A site made largely of loops poses a chemical problem: a binder must find hydrogen-bond partners for exposed backbone while covering small side chains that offer little surface to bury. Here the site belongs to a carboxypeptidase regulatory-like domain-containing protein from Actinomycetota, and the binder is a nanobody.

Target: MRALAALAAVIAASSAGAATSSSGLRGLVMRGPNTPVCTAEQPCSEPAKNVTLVFSRNGQVVRRAKTNDQGRYRVALAPGLYVVRLTPKPNIGRGLEPVRARVVRARFRRVDFSIDTGIR

Starting nanobody: EVQLVESGGGLVQPGGSLRLSCAASGYTGSIYTTGWYRQAPGKGREFVAAINRDGNTAYADSVKGRFTISRDNSKNTVYLQMNSLRAEDTAVYYCAALESWFSPGWYWGQGTQVTVSS

Structure prediction before any mutation:
Amino acid sequence: MRALAALAAVIAASSAGAATSSSGLRGLVMRGPNTPVCTAEQPCSEPAKNVTLVFSRNGQVVRRAKTNDQGRYRVALAPGLYVVRLTPKPNIGRGLEPVRARVVRARFRRVDFSIDTGIR
Amino acid sequence: EVQLVESGGGLVQPGGSLRLSCAASGYTGSIYTTGWYRQAPGKGREFVAAINRDGNTAYADSVKGRFTISRDNSKNTVYLQMNSLRAEDTAVYYCAALESWFSPGWYWGQGTQVTVSS
């Protein structure tokens, strides 16, 4: 194993590479409501499959994460407070919530997101 | 935690009327939807009626035109007015609520018995 290769990756990741590999966010993204009235027999939301979350800090995009076919995501991030948005930006509805997420040291904190369609 | 308390059940003759109440407490925001479900002995629980936060309603086909769901915002209470009652309406009626449309689960009341019998 080459120490220079590991050092180059760490330098490119701004010395946060090892810390970011041990911290981040994970969770489920749900889209809805898909009907005006929800019932216990018919769920009114669904996993938001193959959507891209954009994580920004200090006005700069840090990383992107794409949800899988079950609406789940996992993203390595250095500790701190991130602004989170969808790309592409939704044309209708209230969009993504929460719009901020805090990453804590040494774990992947669970943060679930919702994408509000605006259907009522 | 959301707590739901049903009341208003009882014994009534066919063709009669009852009004059920579902009082909600213990929540910090708003409830997205509240509904009524019923279970007759030996049968599965079935949907009856629901009302969302914006006042939109849905009904099972078996109760349309006979039952009306409504909400009193000042009392955090949802009502089910049941008219033209039939023997097949006999069941335990449950109130259920969903806090947010993306919530993982529903809160359920303990139920109130409605018996339609001569």
């Amino acid at each position: 194993m080459r120490a220079l290769a590991a050092l180059a990756a760490v330098i490119a990741a701004s010395s946060a590479g090892a810390a970011t590999s041990s911290s981040g966010l994970r969770g489920l993204v749900m889209r809805g409501p898909n009907t005006p009235v929800c019932t216990a027999e018919q769920p009114c939301s669904e996993p938001a499959k193959n959507v891209t979350l954009v994580f920004s800090r200090n006005g700069q995009v840090v990383r992107r994460a794409k949800t899988n076919d079950q609406g789940r995501y996992r993203v390595a991030l250095a500790p701190g407070l991130y602004v989170v948005r969808l790309t592409p930006k939704p044309n209708i509805g209230r969009g993504l919530e929460p719009v901020r997420a805090r990453v804590v040291r040494a774990r992947f904190r669970r943060v679930d997101f919702s994408i509000d369609t605006g259907i009522r | 935690e959301v707590q739901l308390v049903e009341s208003g059940g009882g014994l009534v003759q066919p063709g009669g009327s009852l009004r059920l109440s579902c009082a909600a407490s213990g929540y910090t925001g708003s409830i997205y939807t509240t509904g009524w479900y019923r279970q007759a002995p030996g049968k599965g629980r079935e949907f009856v009626a629901a009302i969302n936060r914006d006042g939109n309603t849905a009904y099972a086909d078996s109760v349309k035109g006979r039952f009306t769901i409504s909400r009193d915002n000042s009392k955090n209470t949802v009502y089910l007015q049941m008219n033209s009652l039939r023997a097949e309406d006999t069941a335990v009626y449950y109130c259920a609520a969903l806090e947010s449309w993306f919530s993982p689960g529903w809160y359920w009341g303990q139920g109130t018995q409605v018996t339609v019998s001569s």

Structures and outcomes alike are computed, with nothing measured in the lab. Numbering runs sequentially along each chain and follows no antibody scheme.

Initially, the binder surrounds the target loop from Pro36 to Glu41. Its CDR2 meets target Arg120, and its CDR3 reaches the strand carrying target Ser114. Each candidate is made from the reference, the best design so far.

## Candidate 1: F102K

With F102K, the binder may well bind more avidly, according to the prediction. The CDR3 lysine rests against target Ser114 as phenylalanine did, but the pose shifts and binder Trp101 gains a backbone hydrogen bond to target Ser45. A positive charge may suit the neighborhood of target Glu97. This becomes the reference.

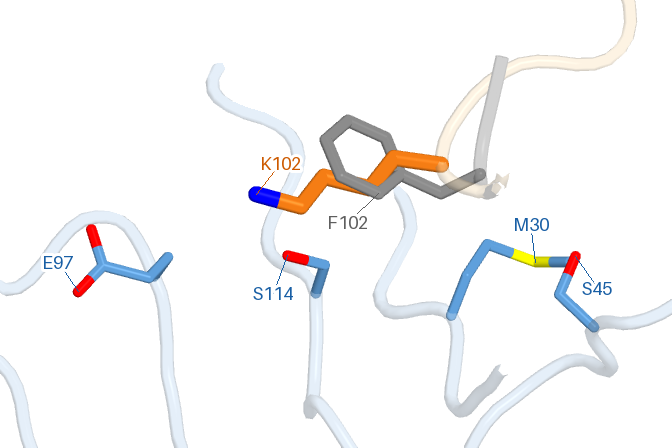
F102K beside target Glu97 and Ser114, with the old side chain gray, the new one orange and target residues blue. Here and below, any dashes link polar atoms that lie close in one sampled model; a bond that most other predictions lack is treated as absent in the text.

## Candidate 2: Y32R, A50I, I51N, W106Y

Think of these four changes as a large downgrade to predicted binding. In the reference, CDR3 Trp106 covers target Cys38, Thr39 and Ala40, CDR1 Tyr32 meets Cys38, and CDR2 positions 50 and 51 graze that loop. Lost aromatic surface could matter, but the candidate has no reliable pose to show it.

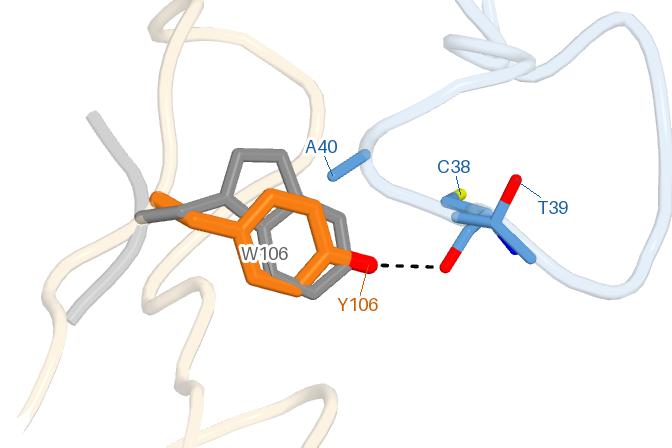
W106Y with target Cys38, Thr39 and Ala40.

## Candidate 3: A50S, N52K, K102N

The computed affinity of this candidate comes out far behind the reference. CDR2 Asn52 had hydrogen-bonded to the backbone of target Pro36 and touched Val37, a close fit that a long lysine may spoil. The new placement is uncertain, and the other changes could share the blame.

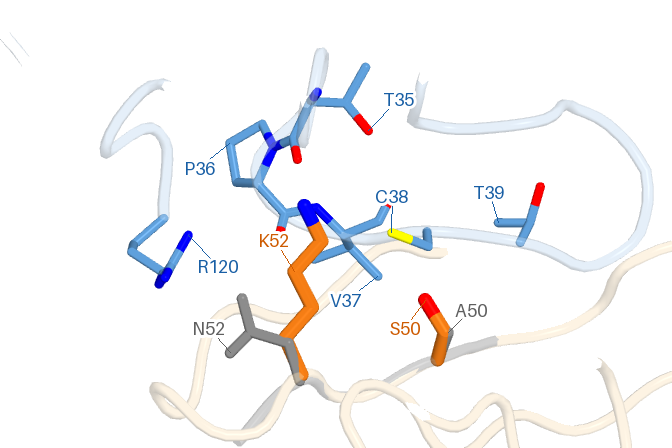
N52K and A50S, laid onto the earlier pose, near target Pro36, Val37 and Cys38.

## Candidate 4: A50S, N56G, K102I

After these changes, the binder is expected to lose much of its affinity. Glycine removes the side chain of CDR2 Asn56, which bonded to the backbone of target Arg120, and isoleucine removes the charge at binder position 102. With no trustworthy complex, the cause stays open.

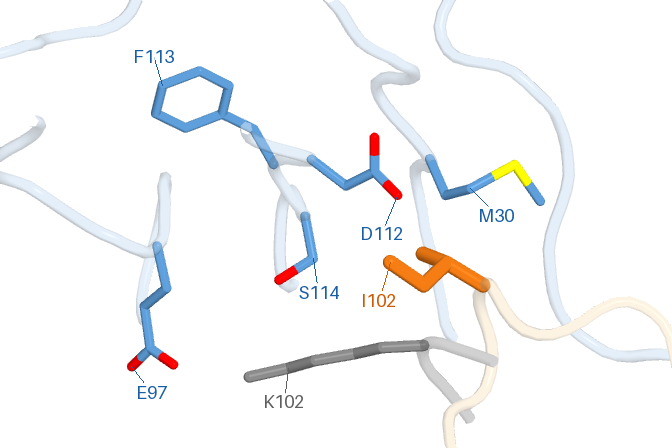
K102I near target Glu97, Asp112 and Ser114.

## Candidate 5: T33E, D54Y, N56S, E99L

The predicted effect of this set on binding is favorable. CDR1 Glu33 keeps threonine's hydrogen bond to the backbone of target Cys38 and also reaches Val37. CDR2 Tyr54 trades a salt bridge with target Arg120 for a hydrogen bond while still lying against it, and Ser56 retains the bond to its backbone. CDR3 position 99 stays clear of the target, and binder Tyr32 loses its hold on Cys38. Larger side chains at 33 and 54 may cover the site better, though neither is isolated. All four changes carry forward.

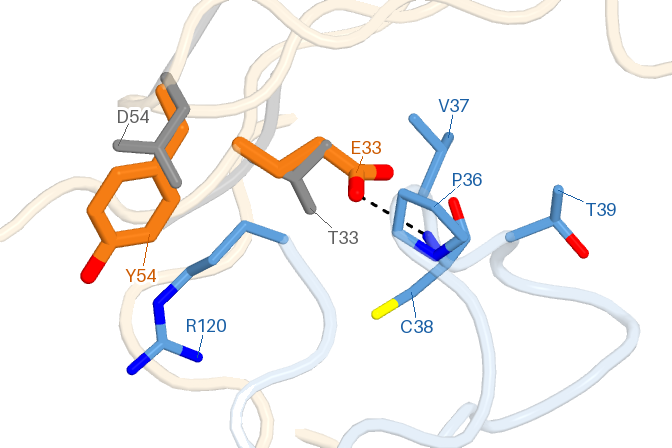
T33E and D54Y with target Val37, Cys38 and Arg120.

## Candidate 6: A58L

Built from the new reference, the A58L candidate is modelled as neither stronger nor weaker. Alanine and leucine at this CDR2 position both meet target Val37, so the extra bulk seems merely tolerated. The reference keeps alanine.

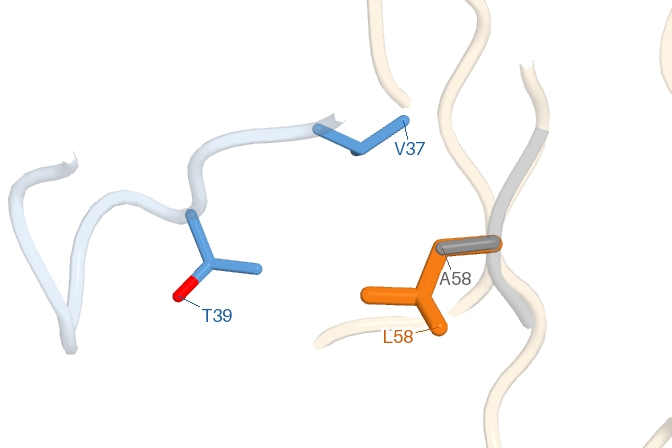
A58L beside target Val37 and Thr39.

## Candidate 7: E33Y, S56R, A58G, L98G

With these changes, the modelled binder may well hold the target less avidly. Binder Tyr33 still covers target Val37 and Cys38, without the backbone bond. Binder Arg56 adds contact with target Pro36 and Arg120, while Tyr54 loses its hydrogen bond to the latter. The glycines at 58 and CDR3 position 98 largely give up Val37 and Cys38, and this thinner nonpolar cover plausibly contributes.

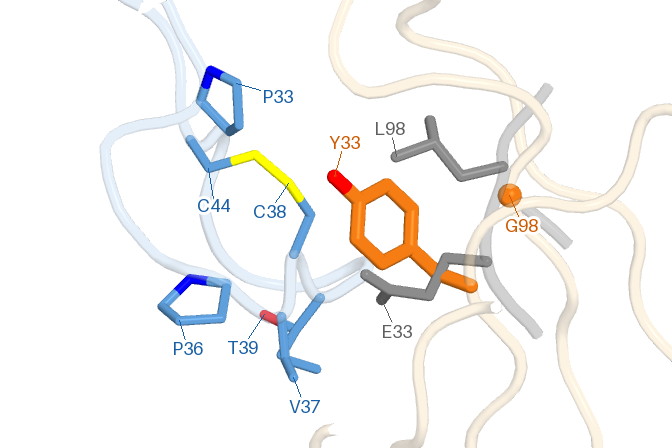
E33Y and L98G around target Val37, Cys38 and Cys44.

## Candidate 8: Y32W, Y54N, S56L, W101I

Think of this combination as a severe setback for computed binding. CDR3 Trp101 had spanned target Gly32, Pro33, Ser45, Ser114 and Asp116, a patch probably too broad for isoleucine. Both CDR2 partners of target Arg120 are also replaced, and no dependable pose emerges to separate the effects.

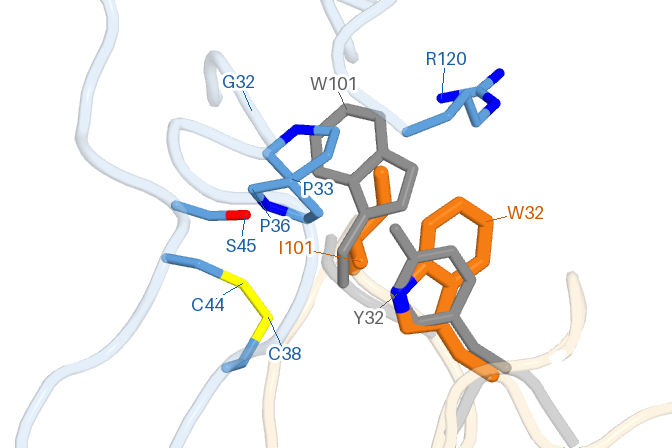
W101I and Y32W with target Gly32, Pro33, Cys44 and Ser45.

## Candidate 9: P104T

The predicted affinity of P104T comes out even with the reference. This CDR3 proline had no lasting contact, and threonine picks up one with target Pro43 to no evident benefit. Proline stays.

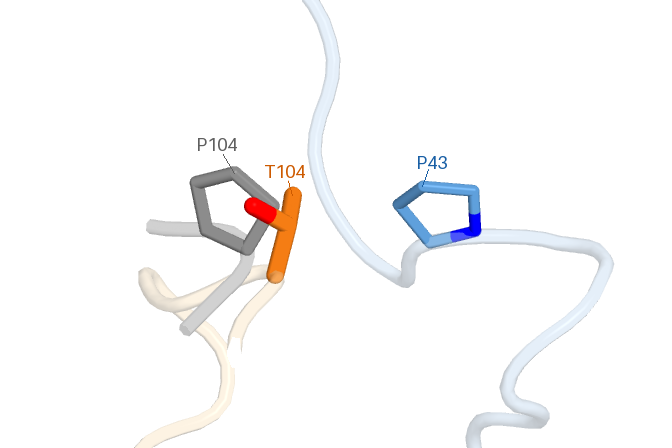
P104T next to target Pro43.

## Candidate 10: G29S

After G29S, the binder is expected to match the reference in affinity. Neither residue at this CDR1 position engages the target steadily, which likely explains the indifference. The change is dropped.

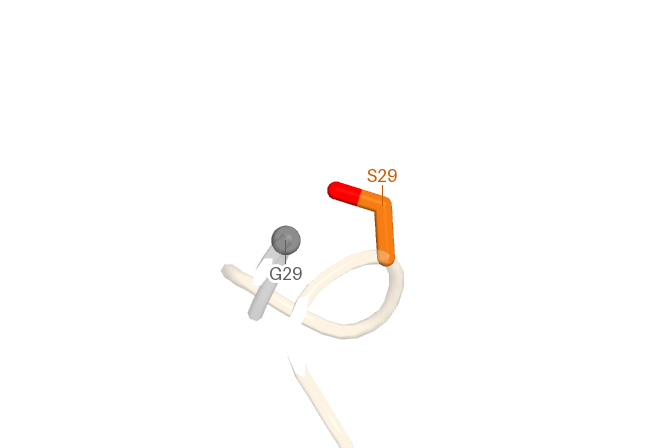
G29S, with no target residue close enough to draw.

## Candidate 11: E33I, A58L, G105Y

The computed effect of this trio on binding is favorable. Binder Ile33 gives up the backbone hydrogen bond but lays a nonpolar side chain on target Val37 and Cys38. Binder Asn52 gains contact with target Val37 and Trp101 with target Cys44, while Leu98 leaves Cys38. A58L was neutral alone and CDR3 Tyr105 makes no stable contact, so Ile33 is the likeliest contributor, though unproven. All three changes enter the reference.

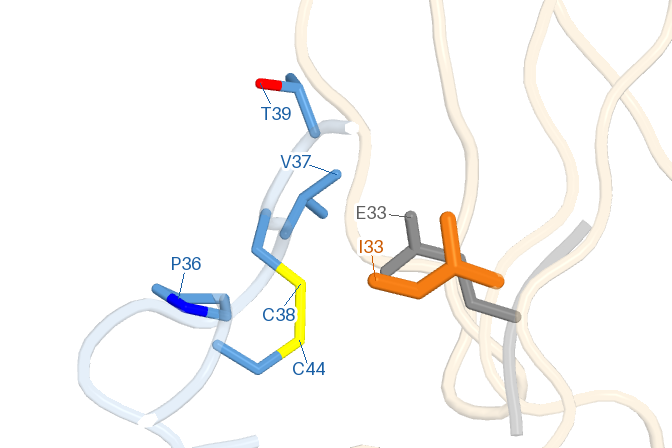
E33I with target Val37, Cys38 and Cys44.

## Candidate 12: Y54S, S56K, K102N

Built from that reference, this candidate is predicted to be the weaker binder. Binder Ser54 scarcely reaches target Arg120, although Lys56 adds contact there and at Pro36. Binder Lys102, which by now forms a salt bridge with target Glu97, gives way to an asparagine that only hydrogen-bonds to target Ser114. Losing the ring, the ion pair or both could explain the decline.

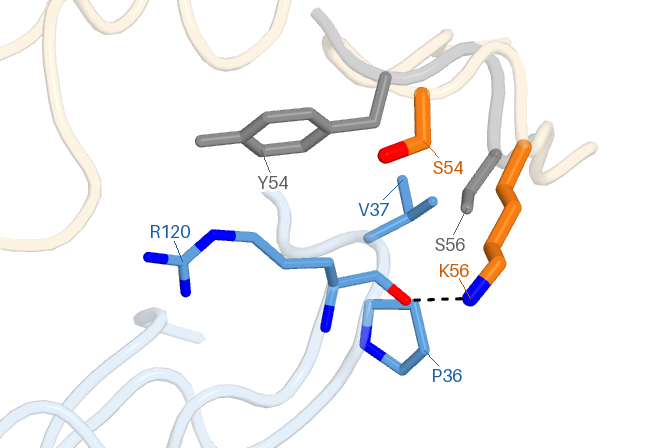
S56K and Y54S near target Pro36 and Arg120.

## Candidate 13: N52R

With N52R alone, the prediction is that the binder may well bind far less avidly. Arginine preserves the contacts with target Pro36 and Val37 and extends to Arg120, which loses its contact with binder Tyr54. Other contacts rearrange too. The long cation probably crowds out the tyrosine and brings like charges together. Asn52 stays.

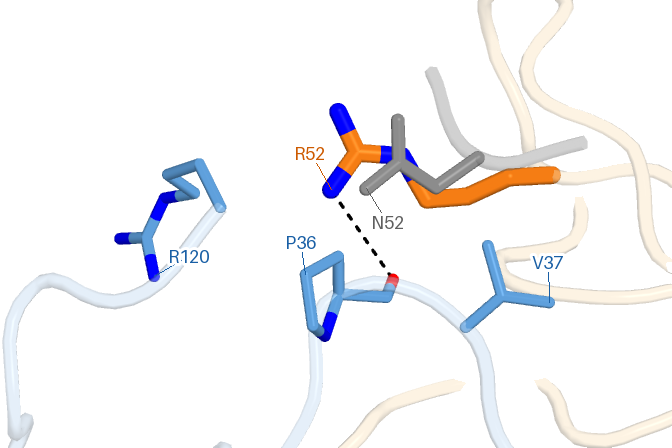
N52R among target Pro36, Val37 and Arg120.

## Candidate 14: I33Q

Think of I33Q as a downgrade to modelled binding. Glutamine restores the bond to the backbone of target Cys38, and binder Tyr32 and Trp101 gain hydrogen bonds too. However, binder Asn52 slips off target Val37, and Trp101 off target Cys44. Nonpolar fit here appears to be worth more than added hydrogen bonds, perhaps because polar groups must shed water to form them.

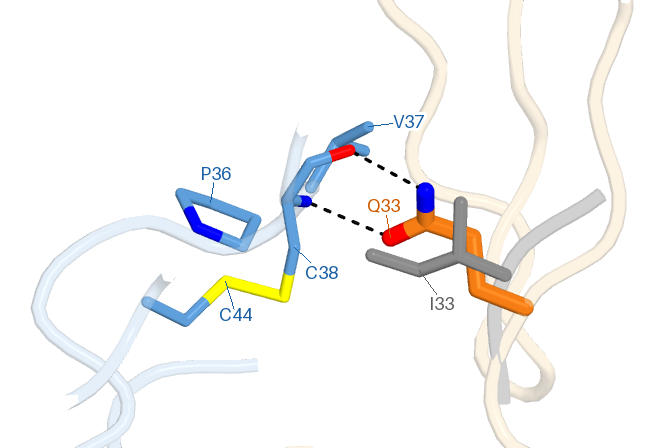
I33Q against target Val37 and Cys38.

## Candidate 15: I33V, Y54D, T57V, L58I

Set against the reference, this candidate's expected affinity comes out behind. The shorter binder Val33 only brushes target Val37 and Cys38, and Asp54 fails to recover its original salt bridge with target Arg120. Binder Ile58 keeps contact with Val37, while position 57 loses a marginal one. Insufficient reach at 33 and 54 is a reasonable reading.

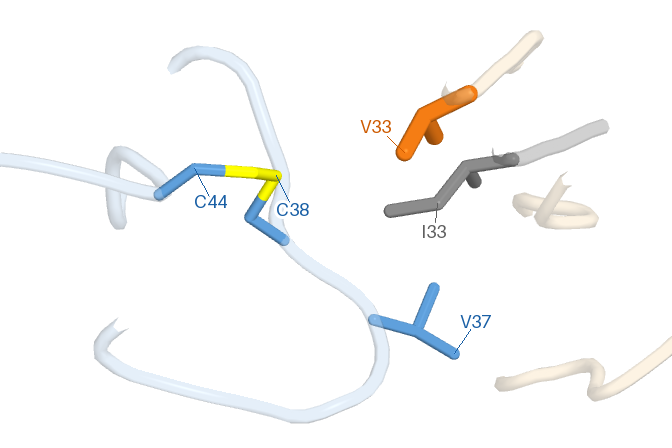
I33V with target Val37, Cys38 and Cys44.

## Candidate 16: S56R

After S56R, predicted affinity is on a par with the reference. Arginine keeps the bond to the backbone of target Arg120 and also leans on that residue and Pro36. Charge repulsion may offset the added contact. Serine stays.

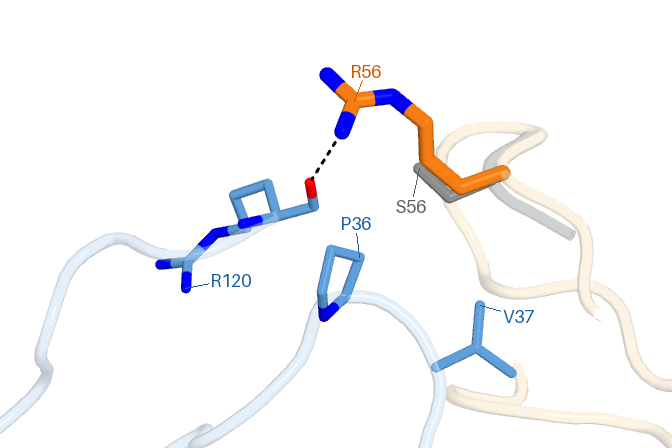
S56R alongside target Pro36 and Arg120.

## The resulting design

Candidate 11 is the best overall, with predicted binding far better than the start and a moderately confident interface. It carries T33I, D54Y, N56S, A58L, E99L, F102K and G105Y.

Final nanobody: EVQLVESGGGLVQPGGSLRLSCAASGYTGSIYITGWYRQAPGKGREFVAAINRYGSTLYADSVKGRFTISRDNSKNTVYLQMNSLRAEDTAVYYCAALLSWKSPYWYWGQGTQVTVSS

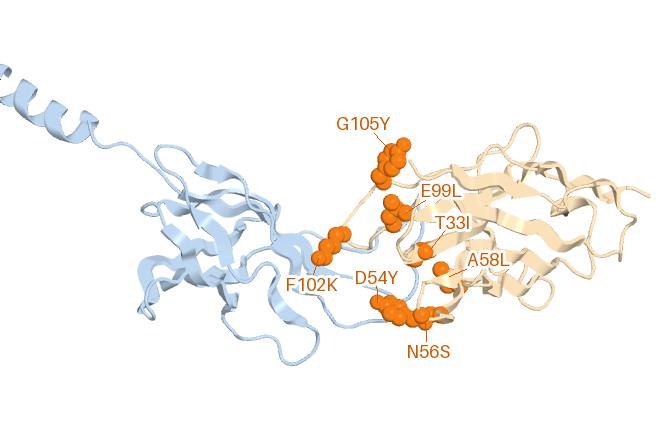
The whole final complex, with the target pale blue, the binder pale orange and side chains that differ from the start as orange spheres.

## What this target wants

The predictions favor nonpolar cover over target Val37 and Cys38, with compact polar residues bonding to nearby backbone. The clearest evidence is for isoleucine over glutamine at binder position 33 and asparagine over arginine at 52. Combined changes suggest an aromatic residue at 54 against target Arg120, and lysine is favored at 102 near target Glu97.

Binder Trp101 and Trp106 supply broad contacts, though neither is tested alone, and the untested framework residues Tyr37, Phe47 and Trp108 hold target Thr39 and Ala40. Binder position 56 accepts serine or arginine, and 58 accepts alanine or leucine.

The predictions argue against long cations at 52 and, less directly, against shrinking the side chains at 33, 54, 101 and 106. An extra contact or hydrogen bond is not by itself a reason to expect tighter binding.